This site sets a mixed chemical problem. Its helices present aromatic and other nonpolar surface beside arginines on one side and a scatter of acidic residues on the other. A binder has to bury the greasy part while meeting charges of both signs nearby. The target is a DUF4248 domain-containing protein from Bacteria, and the binder is an antibody Fv, with chains VH and VL.

Target: MEDFINRSYTKKELGLMYFPESMPRTAVNHLMSWIRRCQPLWDELQEMGYEKTCKSFTPKQVKAIIDNLGEPGY

Starting design: VH: QVQLPESGPRLVKPSETLSLTCSVSGESVSNRRLYWTWIRQHPGKGLEWIGNIHFSGYTYYSPSLKTRLTISIDTSKNQFYLRLNSATAADTAVYYCARKVPGPGSRGSRVPGMDVWGQGTTVTVSS VL: DIVMTQSPLSLPVTPGEPASISCRSSQSSDDDDDIIFLDWYLQKPGQSPQLLIYLVSNRVSGVPDRFSGSGSGTYFTLKISRVEAEDVGVYYCMQDLQGLITFGQGTKVEIK

Co-folded model of the target and the binder:
């Protein structure tokens, strides 16, 4: 098991890392549900320029997600 | 090991403020991945959630207690606090603090939910 | 306000036999997705509560596989396939709806 690499990820990539047994669309929906339920994180992402139409998270957004939700892992 | 001992006066007079402290050890209250929670249990009854706090100061309060309730945190002392104003006999309970994991992913054994609880402290509101 | 109603409130069981506890929410989640933030906790006699099941059906590490959770919508079930003496205590369901947490009344499981 390797350390998490902080880089840009697509919503599908990161979603599947958190929820590897879900289908890709379901994994994205689950990840976004967890993000929206964490108000401090949701506020940070919007301040960082998150838009619903984005298909990827920037490295800063990824760091905010990991810092608030924990690293995806086994 | 993470431990969450509760402390404070065990007897509170009616109309006074019920004040409790949760002293966290083995973990920092400044962890943005965690929420800090108060729950109570009335004599012979079930669990009642009181509220959560994040170290940034963001709080969630039970609607039934919100008007009397303040939860606060002191990162320098690694403690968080419960204040419940205008105490009545109905506030007599065992009070627990707990750690809440709000996220789905954590390396190691952490899972979402209230995964670590204090041992509880009994507070009696009586004249 | 959300009410979580458990049934039964008292459940005497014979060791080795199955047990089932239900939990009904007065309100379903308003989320767009299918995540249901419903947990089961066990409070053994003289102890603080402990998390058993999270997100409806996921066992915490170390919880025996005789425990299973299921459900959807407003109705959820905790099952114990073969009750053991160590399973006695009070079981609580808990739902987190948009950050507001509500526990059920508890189901006291005891050996008859």
């Amino acid at each position: 098991m390797e350390d998490f690499i902080n880089r840009s990820y697509t919503k599908k990539e990161l979603g599947l890392m958190y929820f590897p047994e879900s289908m890709p669309r379901t994994a994205v929906n689950h990840l976004m549900s967890w993000i929206r339920r964490c108000q401090p994180l949701w506020d940070e992402l919007q301040e960082m320029g998150y838009e619903k139409t984005c298909k990827s998270f920037t490295p800063k957004q990824v760091k905010a997600i990991i810092d608030n939700l924990g690293e995806p892992g086994y | 090991q993470v431990q969450l001992p509760e402390s404070g006066p065990r007897l509170v007079k009616p109309s006074e403020t019920l004040s409790l402290t949760c002293s966290v050890s083995g973990e920092s209250v400044s962890n943005r991945r965690l929420y800090w929670t108060w729950i109570r249990q009335h004599p012979g009854k079930g669990l009642e959630w009181i509220g959560n706090i994040h170290f940034s100061g963001y709080t969630y309060y039970s609607p039934s207690l919100k008007t009397r309730l303040t939860i606060s945190i002191d990162t320098s002392k690694n403690q968080f606090y419960l204040r419940l104003n205008s105490a009545t006999a109905a506030d007599t309970a065992v009070y627990y603090c707990a750690r809440k994991v709000p996220g789905p992913g954590s390396r190691g054994s952490r899972v979402p939910g209230m995964d670590v609880w204090g041992q509880g402290t009994t507070v009696t509101v009586s004249s | 306000d959300i009410v979580m109603t458990q049934s039964p409130l008292s459940l005497p069981v014979t060791p080795g036999e199955p047990a089932s506890i239900s939990c009904r929410s007065s309100q379903s989640s308003d989320d767009d997705d299918d995540i249901i933030f419903l947990d089961w906790y066990l409070q053994k006699p003289g102890q603080s509560p402990q998390l058993l099941i999270y997100l409806v059906s996921n066992r915490v590490s170390g919880v025996p596989d005789r425990f299973s959770g299921s459900g959807s919508g407003t109705y959820f079930t905790l099952k114990i396939s073969r009750v053991e003496a160590e399973d006695v205590g009070v079981y609580y369901c808990m739902q987190d709806l948009q950050g507001l947490i509500t526990f059920g009344q508890g189901t006291k499981v005891e050996i008859k």

Residues are numbered sequentially along each chain. Nothing here was measured in a lab: the structures are computed, and each effect is called from how a structure prediction model scores the interface. Each variant is compared with the template, the best design so far.

## Variant 1: VH Gly103→Lys

Carrying VH Gly103→Lys, in CDR-H3, the binder is probably weaker than the template, here the starting design. Neither has a confidently placed pose, so there are no contacts to explain the drop. The template stays as it was.

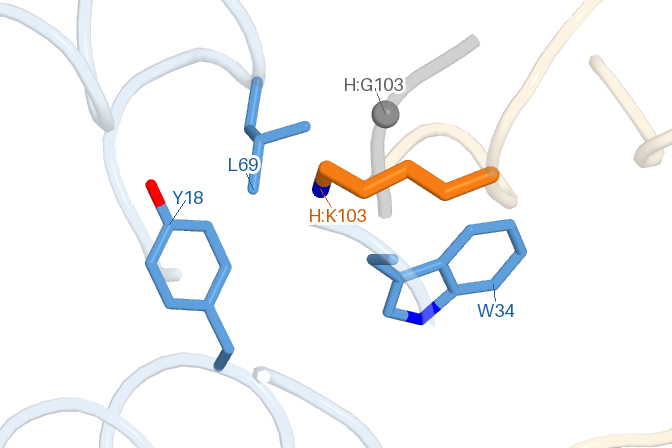
VH Gly103→Lys near the target's Tyr18, Trp34 and Leu69, with the old side chain gray, the new one orange and the target's residues blue. Throughout, dashed lines are the polar contacts of just the one model drawn; the description keeps to bonds found in a majority of the models.

## Variant 2: four substitutions across both chains

Annotation, VH Arg32→Glu with VL Ile35→Gln, Leu55→Val and Asp96→Tyr: probably a worse binder. The pose is still unsettled before and after, so the result can't be traced to any contact or to any one of the four. The template is kept.

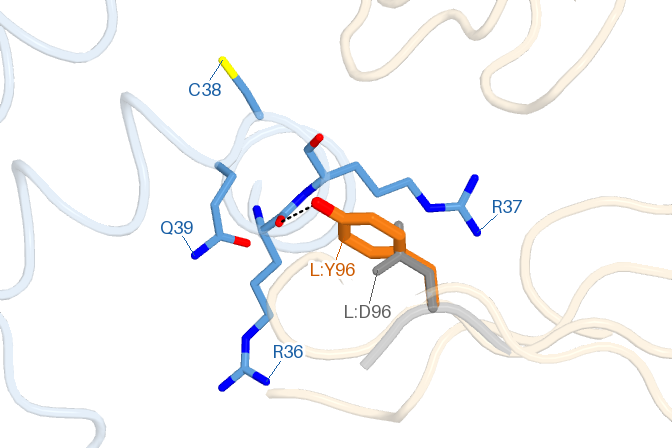
VL Asp96→Tyr near the target's Arg36, Arg37, Cys38 and Gln39, with the old binder laid onto the new pose.

## Variant 3: VH Pro102→Lys

With VH Pro102→Lys, binding is predicted to improve by a large margin. The model now settles on a pose, in which Lys102 of CDR-H3 lies against the target's Cys38. Lysine's longer side chain may simply reach further than proline's compact ring, though one contact hardly accounts for so large a gain. This variant becomes the template.

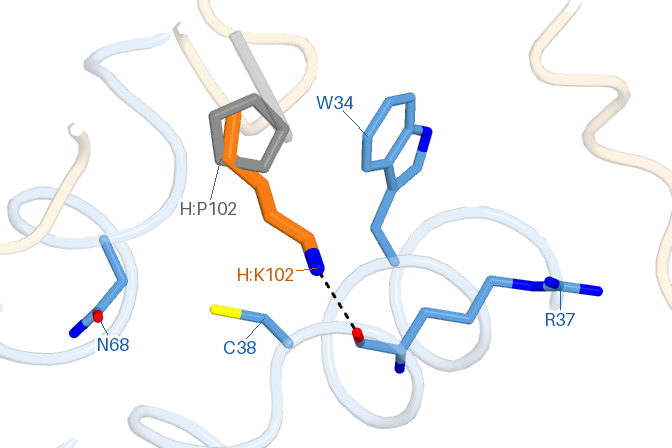
VH Pro102→Lys near the target's Trp34, Arg37, Cys38 and Asn68.

## Variant 4: VL Asp34→Gly

Carrying VL Asp34→Gly, the binder is probably weaker than the template. In CDR-L1, Asp34 only grazes the target's His30; Gly34 instead makes a hydrogen bond to His30 through its own backbone. Elsewhere, VL Asp31 loses its salt bridge with the target's Arg37. Losing a negative charge beside histidine may cost more than the new bond returns. The Lys102 template stands.

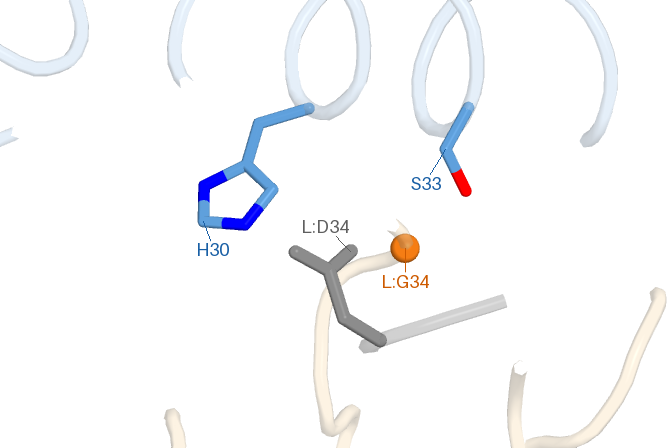
VL Asp34→Gly near the target's His30 and Ser33.

## Variant 5: four substitutions across both chains

Annotation, VH Arg32→Lys, Pro104→Ala and Arg107→Pro with VL Ile35→Asp: probably a much worse binder. In the template, Arg32 bridges the target's Glu44 and Asp67, and Pro104 sits among Tyr18, Phe19, Trp34 and Leu69. Arg107 pairs with Glu71 and hydrogen-bonds to the backbone of Glu2, while VL Ile35 lies against His30, Ser33 and Trp34. The variant has no confident pose, and the blame can't be divided among the four. The template is unchanged.

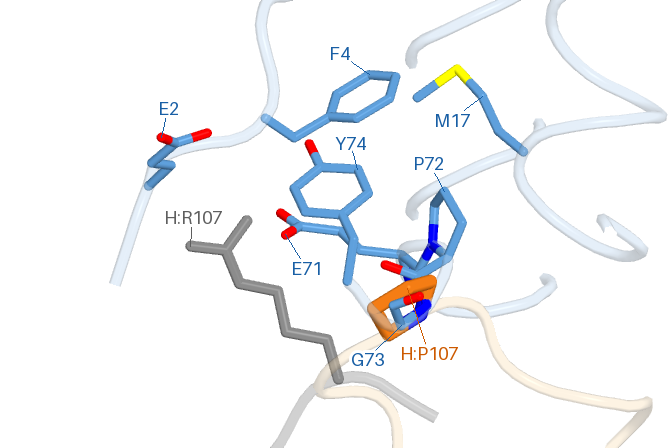
VH Arg107→Pro near the target's Glu2, Phe4, Met17, Glu71, Pro72, Gly73 and Tyr74, with the variant laid onto the earlier design's pose.

## Variant 6: VH Gly103→Ile

With VH Gly103→Ile, binding is predicted to weaken greatly. Gly103 makes only light contact with the target's Trp34 and Leu69, yet after the change the model no longer places the binder confidently. A likely reason is size: there may be no room here for a side chain. The template keeps its glycine.

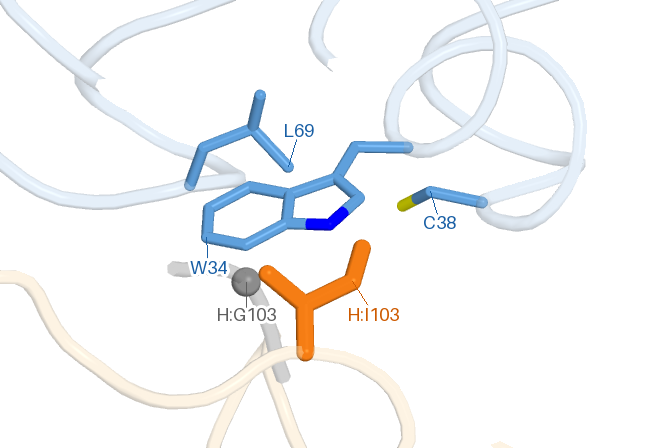
VH Gly103→Ile near the target's Trp34, Cys38 and Leu69.

## Variant 7: VH Pro104→Asp

Carrying VH Pro104→Asp, the binder is probably far weaker than the template. Pro104 nestles among the target's Tyr18, Phe19, Trp34 and Leu69, and with aspartate the confident pose is gone. A charged side chain is presumably a poor match for such nonpolar surroundings. Pro104 remains in the template.

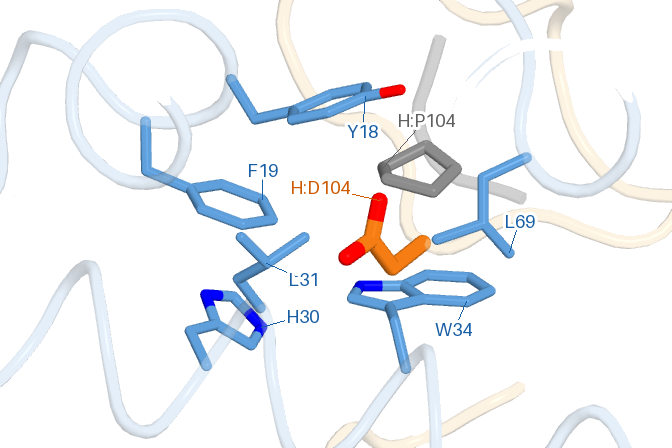
VH Pro104→Asp near the target's Tyr18, Phe19, His30, Leu31, Trp34 and Leu69, with the variant laid onto the earlier design's pose.

## Variant 8: VH Arg32→Gln

Annotation, VH Arg32→Gln: probably a neutral change. In CDR-H1, Gln32 gives up the salt bridges to the target's Glu44 and Asp67 but still rests on Asp67 and Asn68. VL Asp31 also loses its bridge with Arg37. The retained packing may matter more here than the charge. The template keeps arginine.

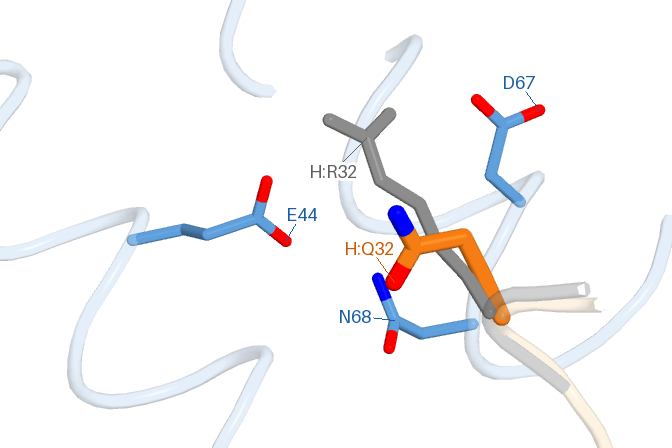
VH Arg32→Gln near the target's Glu44, Asp67 and Asn68.

## Variant 9: VL Phe37→Trp

With VL Phe37→Trp, binding is predicted to improve. Phe37, in CDR-L1, touches the target's Trp34 and Arg37; Trp37 keeps the Trp34 contact, while VL Ile35 takes up packing on Arg37. A backbone hydrogen bond between VH Ser106 and Glu71 disappears, as does the VL Asp31 bridge with Arg37. The gain may come from tryptophan's larger aromatic face against Trp34. Trp37 enters the template.

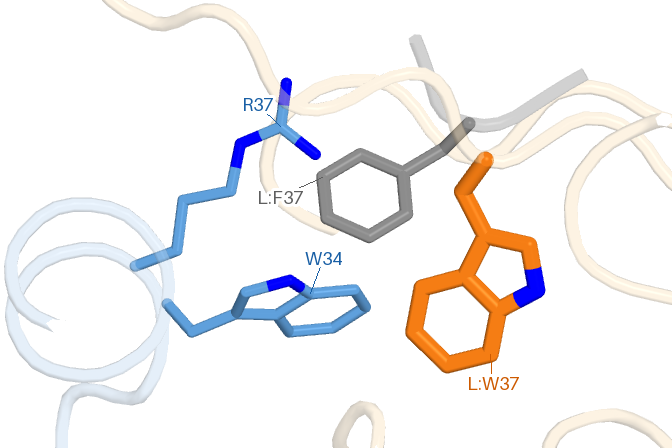
VL Phe37→Trp near the target's Trp34 and Arg37.

## Variant 10: four substitutions across both chains

Carrying VH Tyr58→Phe, Gly103→Lys and Arg107→Tyr with VL Leu55→Phe, the binder is probably far weaker than the template. Before the change, Tyr58 packs on the target's Gln39 and Pro40 and hydrogen-bonds to Asp43, Arg107 pairs with Glu71, and VL Leu55 covers Trp34. Afterwards no pose is confident. The set can't be untangled from this result alone, and the template holds.

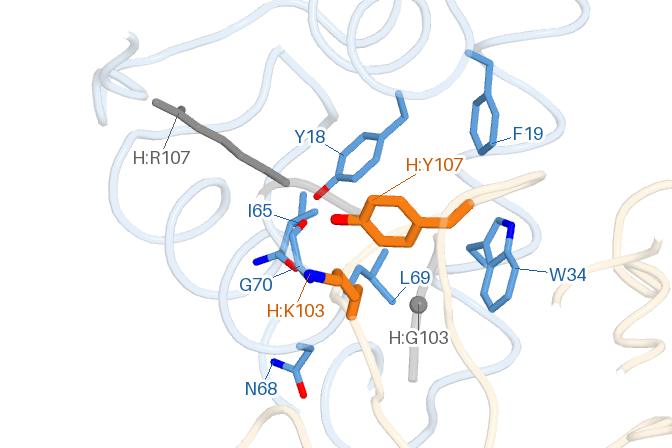
VH Arg107→Tyr and Gly103→Lys near the target's Tyr18, Phe19, Trp34, Ile65, Asn68, Leu69 and Gly70, with the variant laid onto the earlier design's pose.

## Variant 11: VH Tyr58→Phe

Annotation, VH Tyr58→Phe: probably a worse binder. Phe58, in CDR-H2, still packs on the target's Gln39 and Pro40, but the hydrogen bond to Asp43 is gone. Since phenylalanine differs from tyrosine only by lacking the hydroxyl, that lost bond is the likely cost, despite new contacts elsewhere to Asn29 and Glu71. Tyr58 stays in the template.

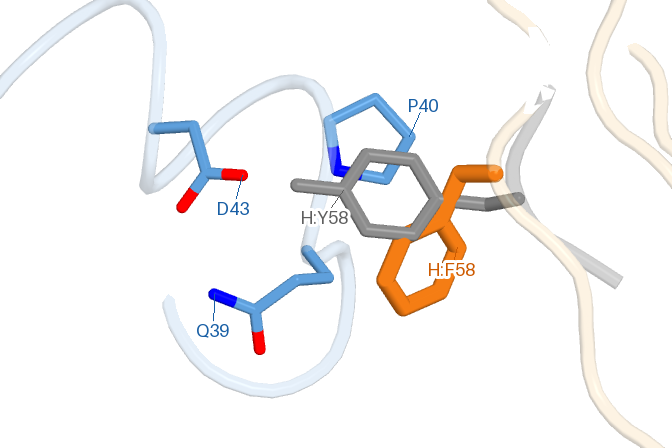
VH Tyr58→Phe near the target's Gln39, Pro40 and Asp43.

## Variant 12: four substitutions across both chains

With VH Gly103→Leu, Pro104→Thr and Gly105→Leu plus VL Asp34→Trp, binding is predicted to weaken greatly. The template's Gly105 shares a backbone-to-backbone hydrogen bond with the target's Leu69, next to the nonpolar contacts of Pro104. None of this survives in a confident pose. Added bulk in CDR-H3 may contribute, but no single substitution can be blamed. The template is retained.

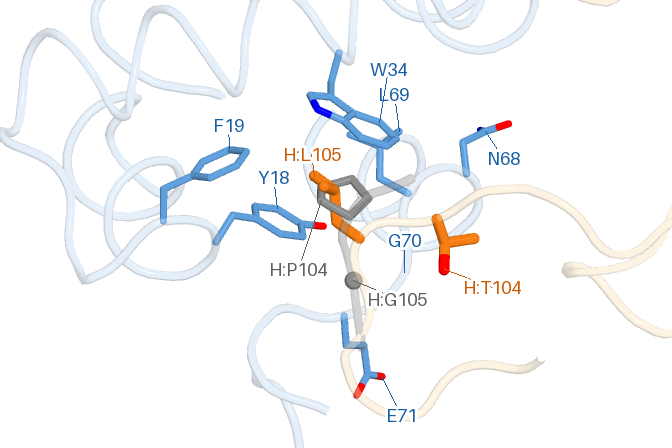
VH Gly105→Leu and Pro104→Thr near the target's Tyr18, Phe19, Trp34, Asn68, Leu69, Gly70 and Glu71.

## Variant 13: VH Arg32→Lys

Carrying VH Arg32→Lys, the binder is probably no different from the template. Lys32 keeps a salt bridge with the target's Glu44 and its packing on Asp67 and Asn68, losing only the bridge to Asp67. Retained packing again seems to be enough. Arg32 stays in the template.

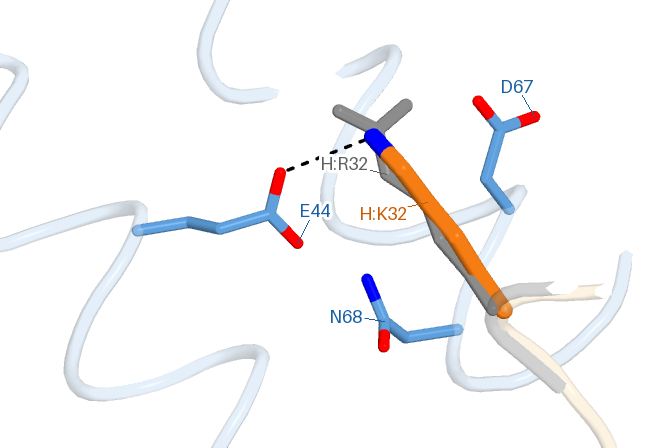
VH Arg32→Lys near the target's Glu44, Asp67 and Asn68.

## Variant 14: VH Arg107→His

Annotation, VH Arg107→His: probably a worse binder. Arg107 has a salt bridge with the target's Glu71, a hydrogen bond to the backbone of Glu2, and packing on Glu2, Asp3, Glu71 and Tyr74. His107 keeps only the packing on Glu71. Histidine is shorter and less reliably charged, which probably explains the loss. The template retains Arg107.

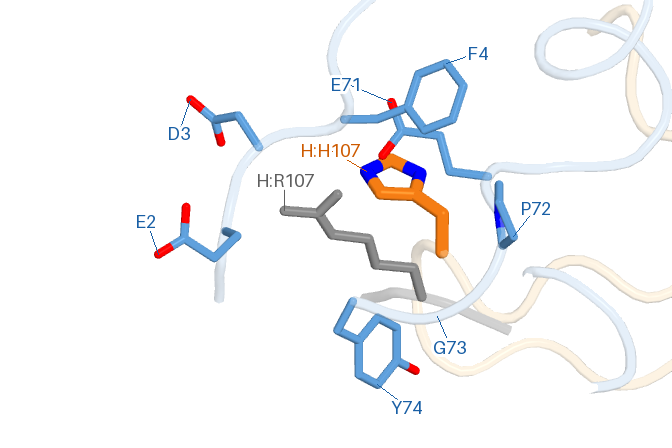
VH Arg107→His near the target's Glu2, Asp3, Phe4, Glu71, Pro72, Gly73 and Tyr74.

## Variant 15: VL Asp96→Tyr

With VL Asp96→Tyr, binding is predicted to weaken greatly. Asp96, in CDR-L3, merely brushes the target's Arg37, whereas Tyr96 hydrogen-bonds to that residue's backbone. On contacts alone this looks like a gain, so they don't explain the drop; losing a negative charge near arginine may be part of it. Asp96 stays in the template.

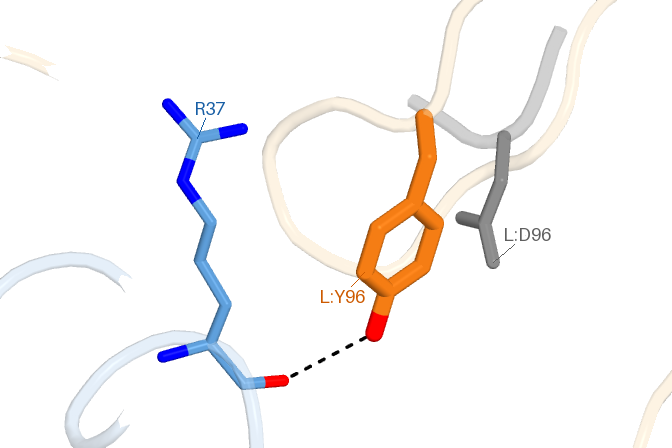
VL Asp96→Tyr near the target's Arg37.

## Variant 16: VH Lys102→Trp

Carrying VH Lys102→Trp, the binder is probably stronger than the template. Lys102 touches only the target's Cys38. Trp102 packs on Trp34, Arg37 and Cys38, and its side chain hydrogen-bonds to the backbone of Trp34. A broad aromatic ring system likely suits this surface better than a slender charged chain. Trp102 joins the template.

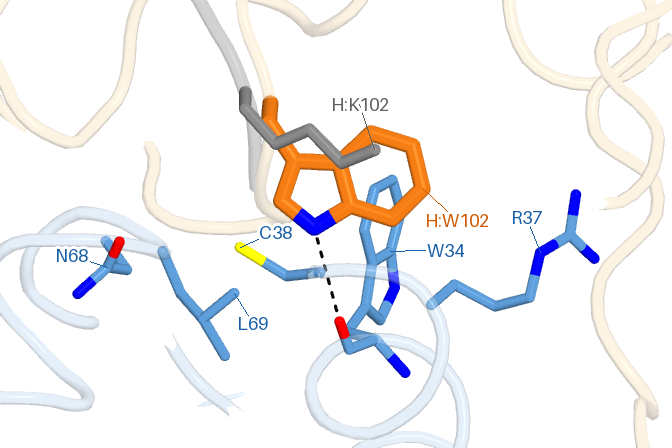
VH Lys102→Trp near the target's Trp34, Arg37, Cys38, Asn68 and Leu69.

## Variant 17: four substitutions across both chains

Annotation, VH Tyr35→Phe and Ser56→Arg with VL Leu97→Phe and Gly99→Gln: probably a better binder. Arg56 gains a salt bridge with the target's Glu44 and a hydrogen bond to the backbone of Pro40, where Ser56 barely reached. Phe35 now packs on Cys38 and Pro40, while VL Phe97 and Gln99 only skim Arg37. Arg56's new charge pairing is a plausible contributor, but the four are not separated. All four enter the template.

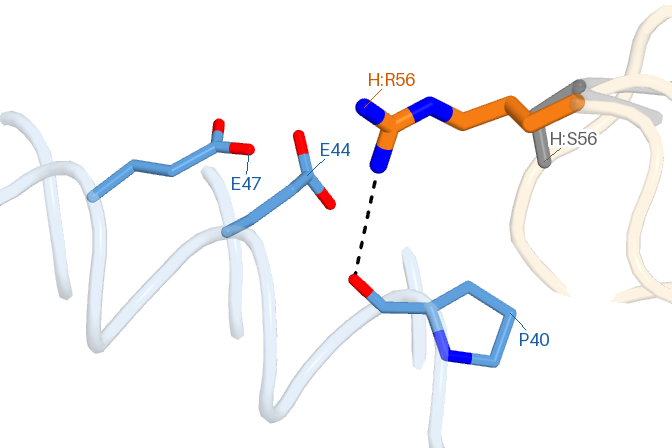
VH Ser56→Arg near the target's Pro40, Glu44 and Glu47.

## The best design

The last template is the overall best, and its binding is predicted to be far better than the starting design's. It carries VH Tyr35→Phe, Ser56→Arg and Pro102→Trp, and VL Phe37→Trp, Leu97→Phe and Gly99→Gln.

Final design: VH: QVQLPESGPRLVKPSETLSLTCSVSGESVSNRRLFWTWIRQHPGKGLEWIGNIHFRGYTYYSPSLKTRLTISIDTSKNQFYLRLNSATAADTAVYYCARKVWGPGSRGSRVPGMDVWGQGTTVTVSS VL: DIVMTQSPLSLPVTPGEPASISCRSSQSSDDDDDIIWLDWYLQKPGQSPQLLIYLVSNRVSGVPDRFSGSGSGTYFTLKISRVEAEDVGVYYCMQDFQQLITFGQGTKVEIK

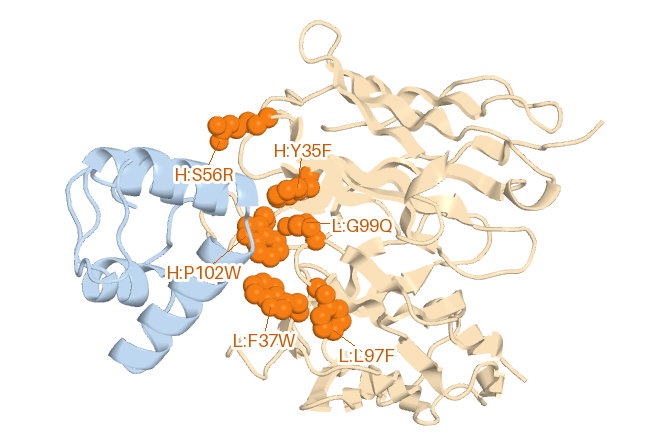
The whole final complex, target pale blue and binder pale orange, with the side chains that differ from the start as orange spheres.

## What this target wants from a binder

The predictions favor a nonpolar, largely aromatic center around the target's Trp34, ringed by charge-matched contacts. VH 102 and VL 37 do best with tryptophan. VH 104 favors proline: aspartate alone is predicted to be very costly, and alanine and threonine appear only in losing sets. VH 103 favors glycine, since every larger side chain tried there, alone or in a set, fares worse. Gly105 is best left alone, though leucine there was never tested by itself.

At the edges, VH 107 favors arginine for Glu71 and the Glu2 backbone, and VH 58 favors tyrosine for its hydrogen bond to Asp43. Arginine at VH 56 looks promising beside Glu44, but its share of the gain is unproven. VH 32 is forgiving: arginine, lysine and glutamine are predicted to be equivalent. In VL, aspartate is favored at 34 and 96, near His30 and Arg37, even though its direct contacts are slight.

What to avoid, on these predictions, is bulk at VH 103, charge at VH 104, and the loss of polar or charged partners at VH 58 and 107. A new hydrogen bond is no guarantee of improvement, as VL 34 and 96 both show.